User: What surface does this 70-residue minibinder cover on its target, an Imm30 family immunity protein from Pseudomonadota?

Target: MSEEALQEALKELERKIDGGEVQEIDRVISKITLFGSASSIKPLLCLLRDDALYDEGMYSLIHAAESFDDRTYTCELLDALPTMCHTSPAWASIVIMRVLNSDSARGQLTLQARNANQDAKKSLAWLLEQINNESPAFLSKTVAPLIAAKG

Starting binder: MSEEERGEELSEEEILEYLRAVVERARREGVRLTPEDLAGLIKALRSISRYPSDPREVVESQFFLLRRRR

Expert: It covers a mostly helical face. The target offers acidic groups at Asp26, Asp55, Glu56, Asp70 and Glu134, nonpolar side chains at Trp91, Ile94 and Met97, and positive charges at Arg98 and Lys141. The binder meets them with its second and third helices and the loop between. All structures and binding changes here are computed, and no measurement backs them up.

User: The starting design is the running best for round one. How does I48V/S49I/R68N do?

Expert: It scores about level, so the start stays. Binder loop positions 48 and 49 make no lasting target contact before or after. In the third helix, Arg68 rests on the target's Ala90, which Asn68 only grazes, apparently at little net cost.

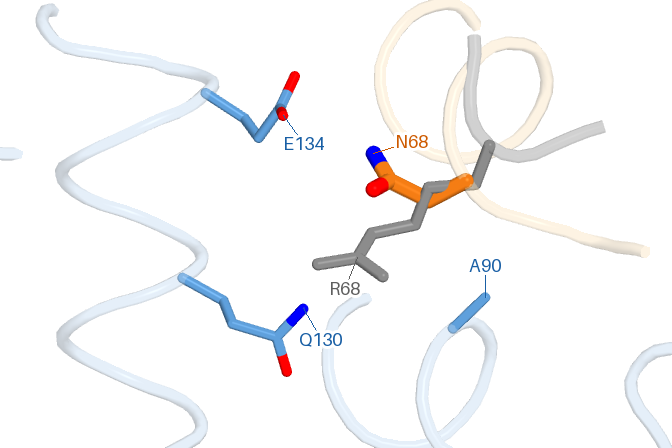
R68N near Ala90, Gln130 and Glu134, with the old side chain gray, the new one orange and target residues blue. Only one of the repeated predictions is pictured each time, with dashes for its possible hydrogen bonds; a bond that most other predictions lack is treated as absent in the text.

User: What about R50K/S61Q?

Expert: The pair comes out ahead in the prediction and becomes the running best. In the loop, Lys50 keeps arginine's salt bridge to the target's Asp70 and its hydrogen bond to the Phe68 backbone. In the third helix, Gln61 reaches target Ile94 as well as Met97, which serine already touches. That extra coverage may help, but neither substitution is tested alone.

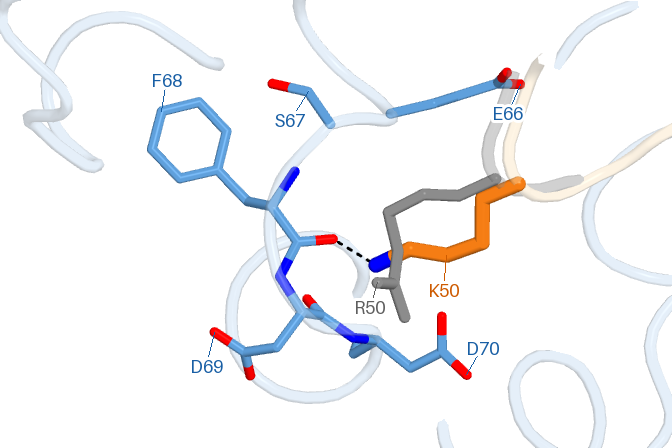
R50K beside the target's Glu66, Phe68 and Asp70.

User: And Y51Q/L65R?

Expert: It is a far poorer predicted binder. The loop's Tyr51 lies against target Glu66, Tyr73, Arg98, Ser102 and Ala105 and hydrogen-bonds to Asp70; glutamine gives up nearly all of this. In the third helix, Arg65 keeps leucine's contacts with target Trp91 and Ile94, loses Ala90 and gains a salt bridge to Asp55. Losing the ring is a plausible cause, though the charge at 65 may also hurt.

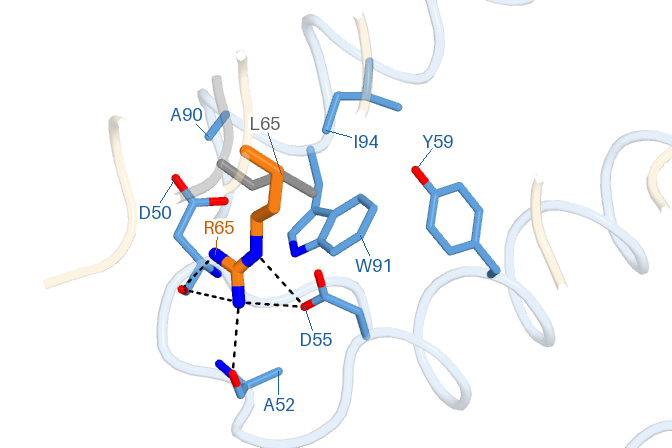
L65R among the target's Asp55, Trp91 and Ile94.

User: How does A39L/L65K fare?

Expert: The calculation disfavors it. Leu39, in the second helix, touches target Glu56 just as alanine does. Lys65 stays against Trp91 and Ile94 and pairs with Asp55, but the binder's Arg69 loses its own bridge to that aspartate. The new charge may simply displace an existing partner.

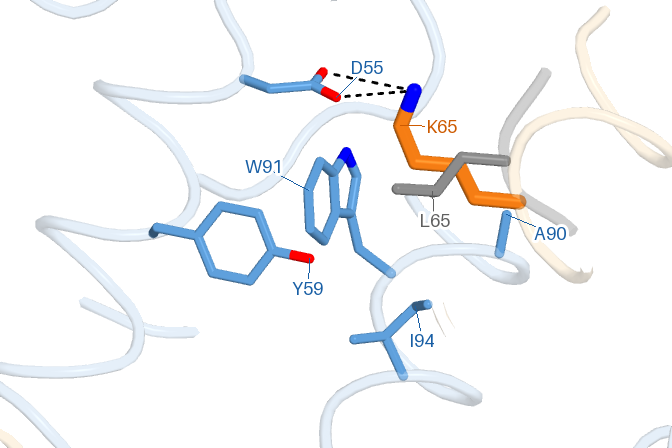
L65K with the target's Asp55, Trp91 and Ile94.

User: What happens with A44L/Q61R?

Expert: It scores far below the running best. In the second helix, Ala44 sits against target Tyr59, while Gln61 lies on Ile94 and Met97. With both enlarged, the binder has no reliable modelled placement, so contacts cannot show which substitution is responsible.

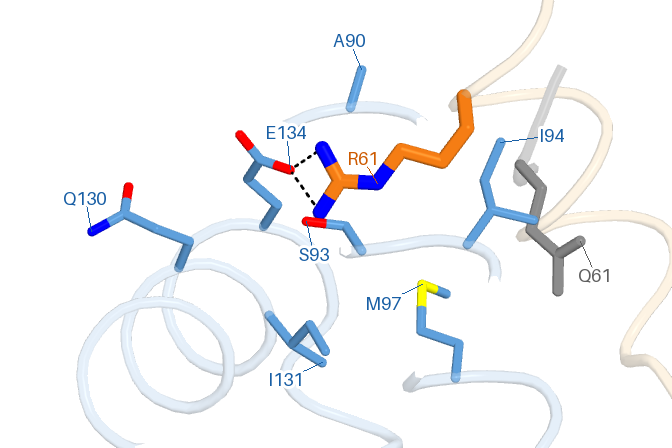
Q61R with target residues including Ile94, Met97 and Glu134.

User: And L65A by itself?

Expert: It falls far behind in the prediction. Leucine covers the target's Ala90, Trp91 and Ile94, whereas alanine only brushes Ile94, and the binder's Gln61 also slips off Ile94. This single substitution suggests that the patch needs a sizeable nonpolar side chain to fill it.

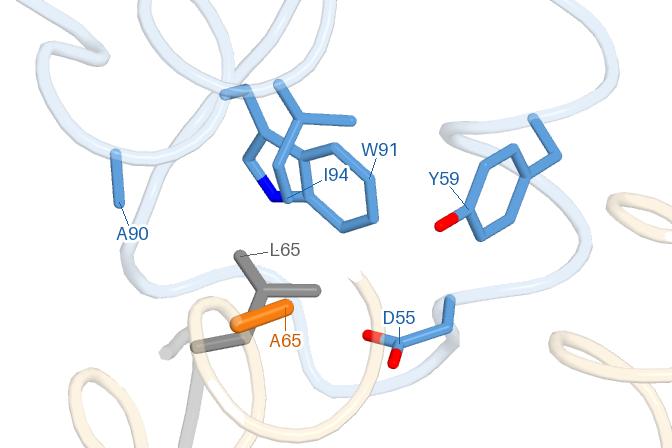
L65A opposite the target's Ala90, Trp91 and Ile94.

User: What does G40A do?

Expert: The prediction hardly moves, and the running best stays. The added methyl in the second helix settles against target Asp55, Glu56 and Tyr59, which glycine scarcely reaches. However, the binder's Ala39 loses its contact with Glu56, and its Lys43 loses a hydrogen bond to that residue's backbone, so gains and losses may cancel.

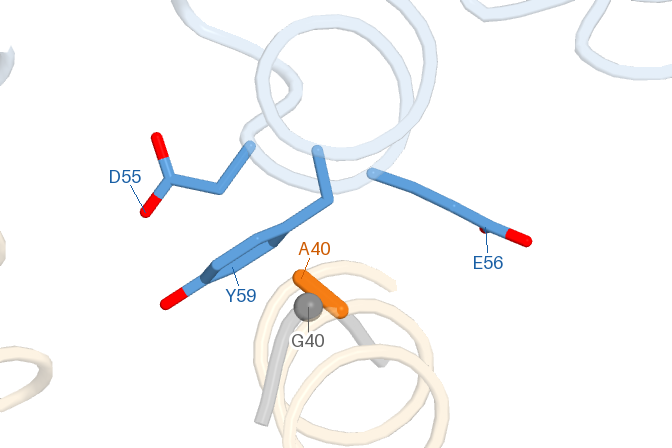
G40A beside the target's Asp55, Glu56 and Tyr59.

User: How about E36Q/E57R/Q61F?

Expert: This one is a poorer predicted binder. Gln36, in the second helix, keeps the contact with target Tyr54, and Phe61 extends its packing to Arg98 and Phe138. In the third helix, though, Glu57 has a hydrogen bond to target Asn101 and a salt bridge to Lys141. Arginine loses both and puts like charges together, which may outweigh the added packing.

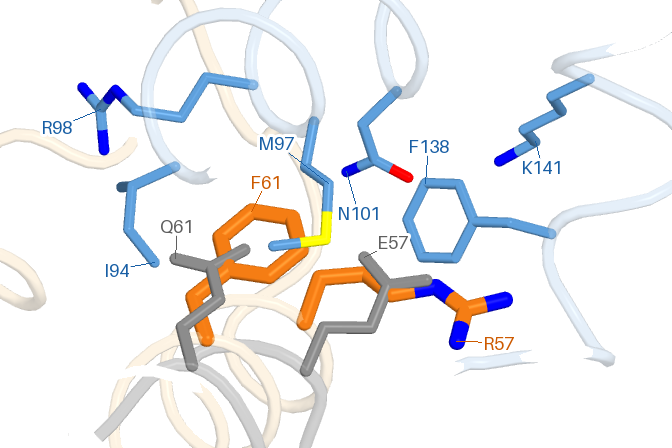
Q61F and E57R near the target's Met97, Asn101, Phe138 and Lys141.

User: And E57S?

Expert: It scores below the running best. Serine keeps the hydrogen bond to target Asn101 but cannot form the salt bridge to Lys141. With nothing else substituted, this points to the value of a negative charge here.

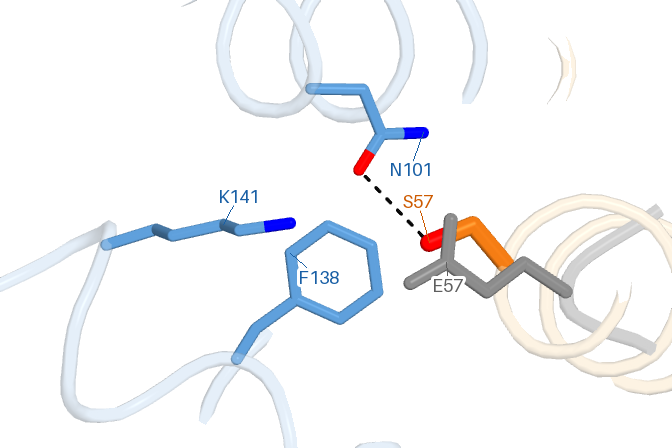
E57S facing the target's Asn101, Phe138 and Lys141.

User: What comes of G40Y/Q61S?

Expert: It is strongly disfavored by the calculation, which finds no trustworthy arrangement for the complex. Tyrosine may be too bulky where glycine faces target Asp55, Glu56 and Tyr59. Serine at 61 is already present in the starting design, which makes the ring the likelier cause, though it is not isolated.

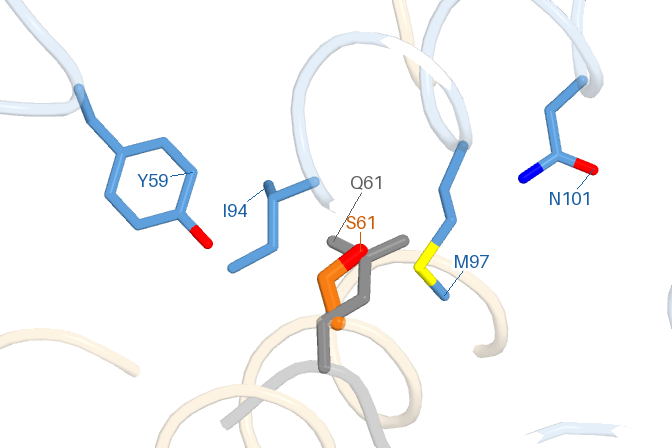
Q61S with the target's Tyr59, Ile94, Met97 and Asn101.

User: How does Q61M compare?

Expert: It is a better predicted binder and becomes the running best. Methionine keeps glutamine's contacts with target Ile94 and Met97 and adds Arg98. A flexible nonpolar chain probably suits this largely greasy surface better than an amide does in this design.

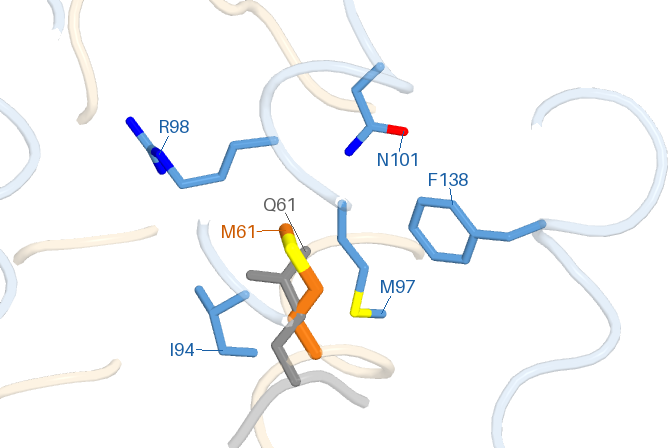
Q61M against the target's Ile94, Met97 and Arg98.

User: What about E57D/R69K?

Expert: The calculation favors it, and both substitutions carry forward. Asp57 keeps the hydrogen bond to target Asn101 and packs against it, though the Lys141 bridge is absent in this model. Lys69, near the end of the third helix, preserves the bridge to target Asp55. Both charges are conserved, and the contacts do not clearly explain the gain.

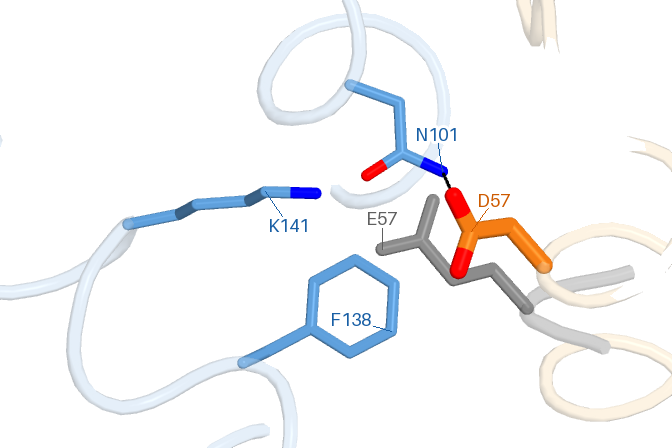
E57D near the target's Asn101, Phe138 and Lys141.

User: And A44D?

Expert: It scores roughly even with the running best and is not kept. Aspartate retains alanine's contact with target Tyr59, adding a hydrogen bond to His63 and a salt bridge to Arg98. Some packing is lost elsewhere, including the binder's Lys43 on Tyr59. That, or the cost of taking a charge out of water, may offset the new bonds.

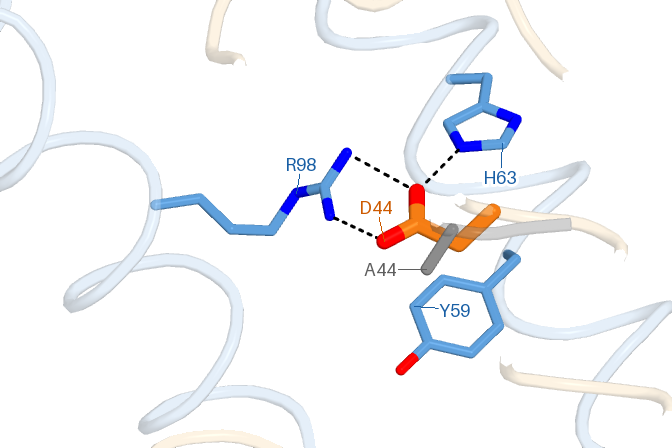
A44D among the target's Tyr59, His63 and Arg98.

User: What is the result for D37E/A44D/M61Q?

Expert: It comes out ahead in the prediction and is the new running best. In the second helix, Asp37 sits close to the like-charged target Asp55, while Glu37 hardly meets it. Asp44 again bonds to target His63 and Arg98, and Gln61 keeps only Met97 of methionine's partners. Eased repulsion could help, since A44D alone is neutral and glutamine earlier trails methionine. Still, D37E is never tested alone, and the three may depend on one another.

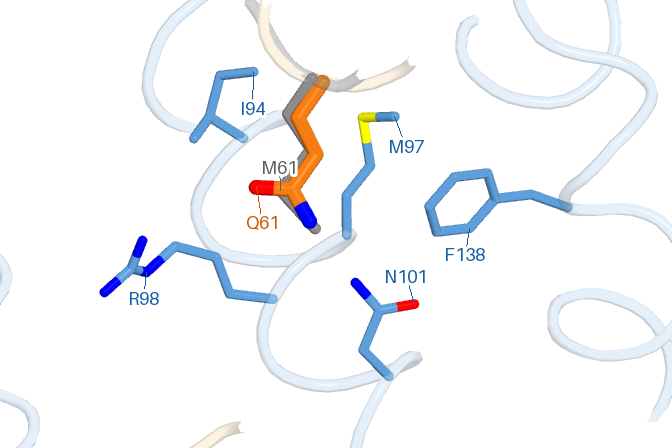
M61Q with the target's Ile94, Met97, Arg98 and Phe138.

User: How does E36Q/R56E do?

Expert: The prediction is essentially unchanged, so neither is kept. Gln36 rests on target Leu53 and Tyr54 as glutamate does, suggesting that this contact needs no charge. Binder position 56, in the third helix, has no consistent target partner with either side chain.

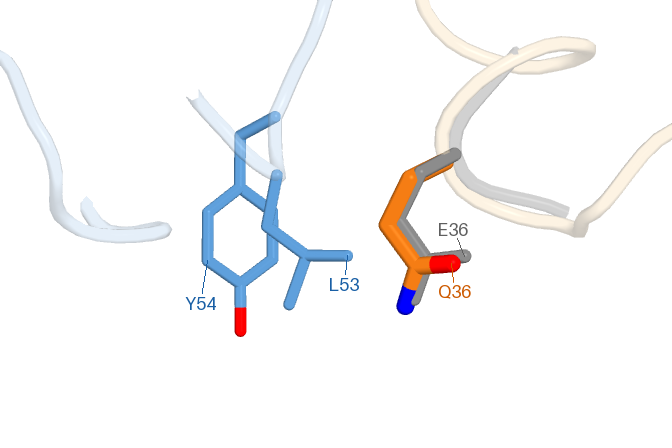
E36Q beside the target's Leu53 and Tyr54.

User: And D57E?

Expert: It about ties with the running best, which stays. In this design both acids pack against target Asn101 and bridge to Lys141, so the charge appears to matter more than the length.

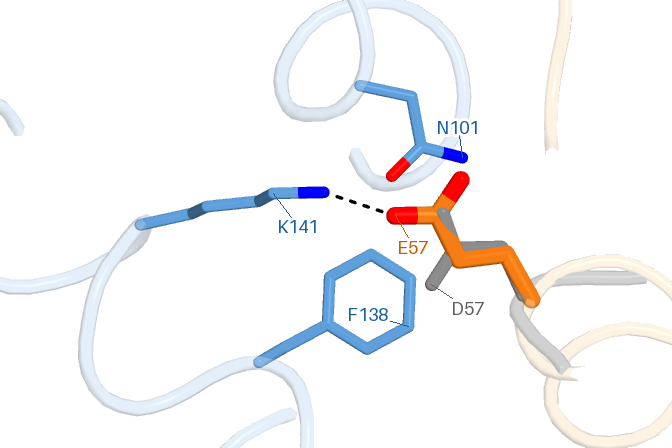
D57E facing the target's Asn101 and Lys141.

User: Which design is best overall?

Expert: The one from round fourteen, which carries D37E/A44D/R50K/E57D/S61Q/R69K. It is a far better predicted binder than the start, and its interface is modelled with confidence.

Final binder: MSEEERGEELSEEEILEYLRAVVERARREGVRLTPEELAGLIKDLRSISKYPSDPRDVVEQQFFLLRRKR

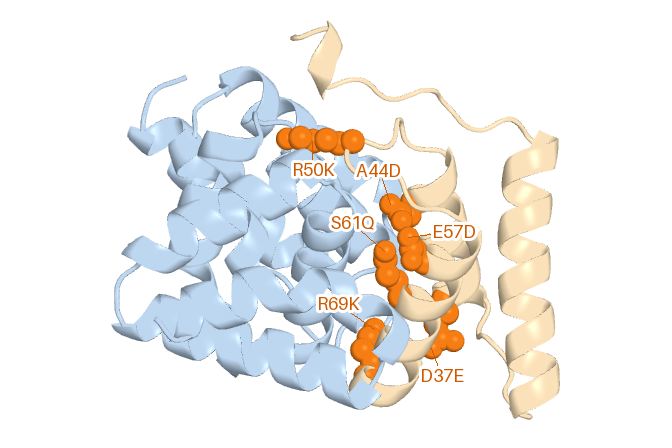
The whole final complex, with the target pale blue, the binder pale orange and side chains that differ from the start as orange spheres.

User: So what does this target want from a binder?

Expert: The predictions favor nonpolar packing surrounded by matched charges. The clearest needs are a sizeable nonpolar residue at binder position 65, leucine here, against target Trp91 and Ile94, and an acid at 57 near Lys141. Tyr51 appears to anchor the loop, although it is only replaced alongside another substitution. Position 61 accepts methionine or glutamine over target Met97, with the preference possibly depending on the rest of the binder.

The best model also lays the binder's Phe64 on target Met97 and Ile131. It pairs the binder's Lys43, Lys50 and Lys69 with target Asp26, Asp70 and Asp55, respectively, and its Arg67 and Arg68 with Glu134. The binder's Asp44 meets His63 and Arg98, though it brings no gain alone.

The predictions argue against shrinking Leu65 or removing the negative charge at 57. With less certainty, because these come in combinations, they disfavor losing Tyr51, a positive charge at 65, a bulky ring at 40, and Leu44 together with Arg61.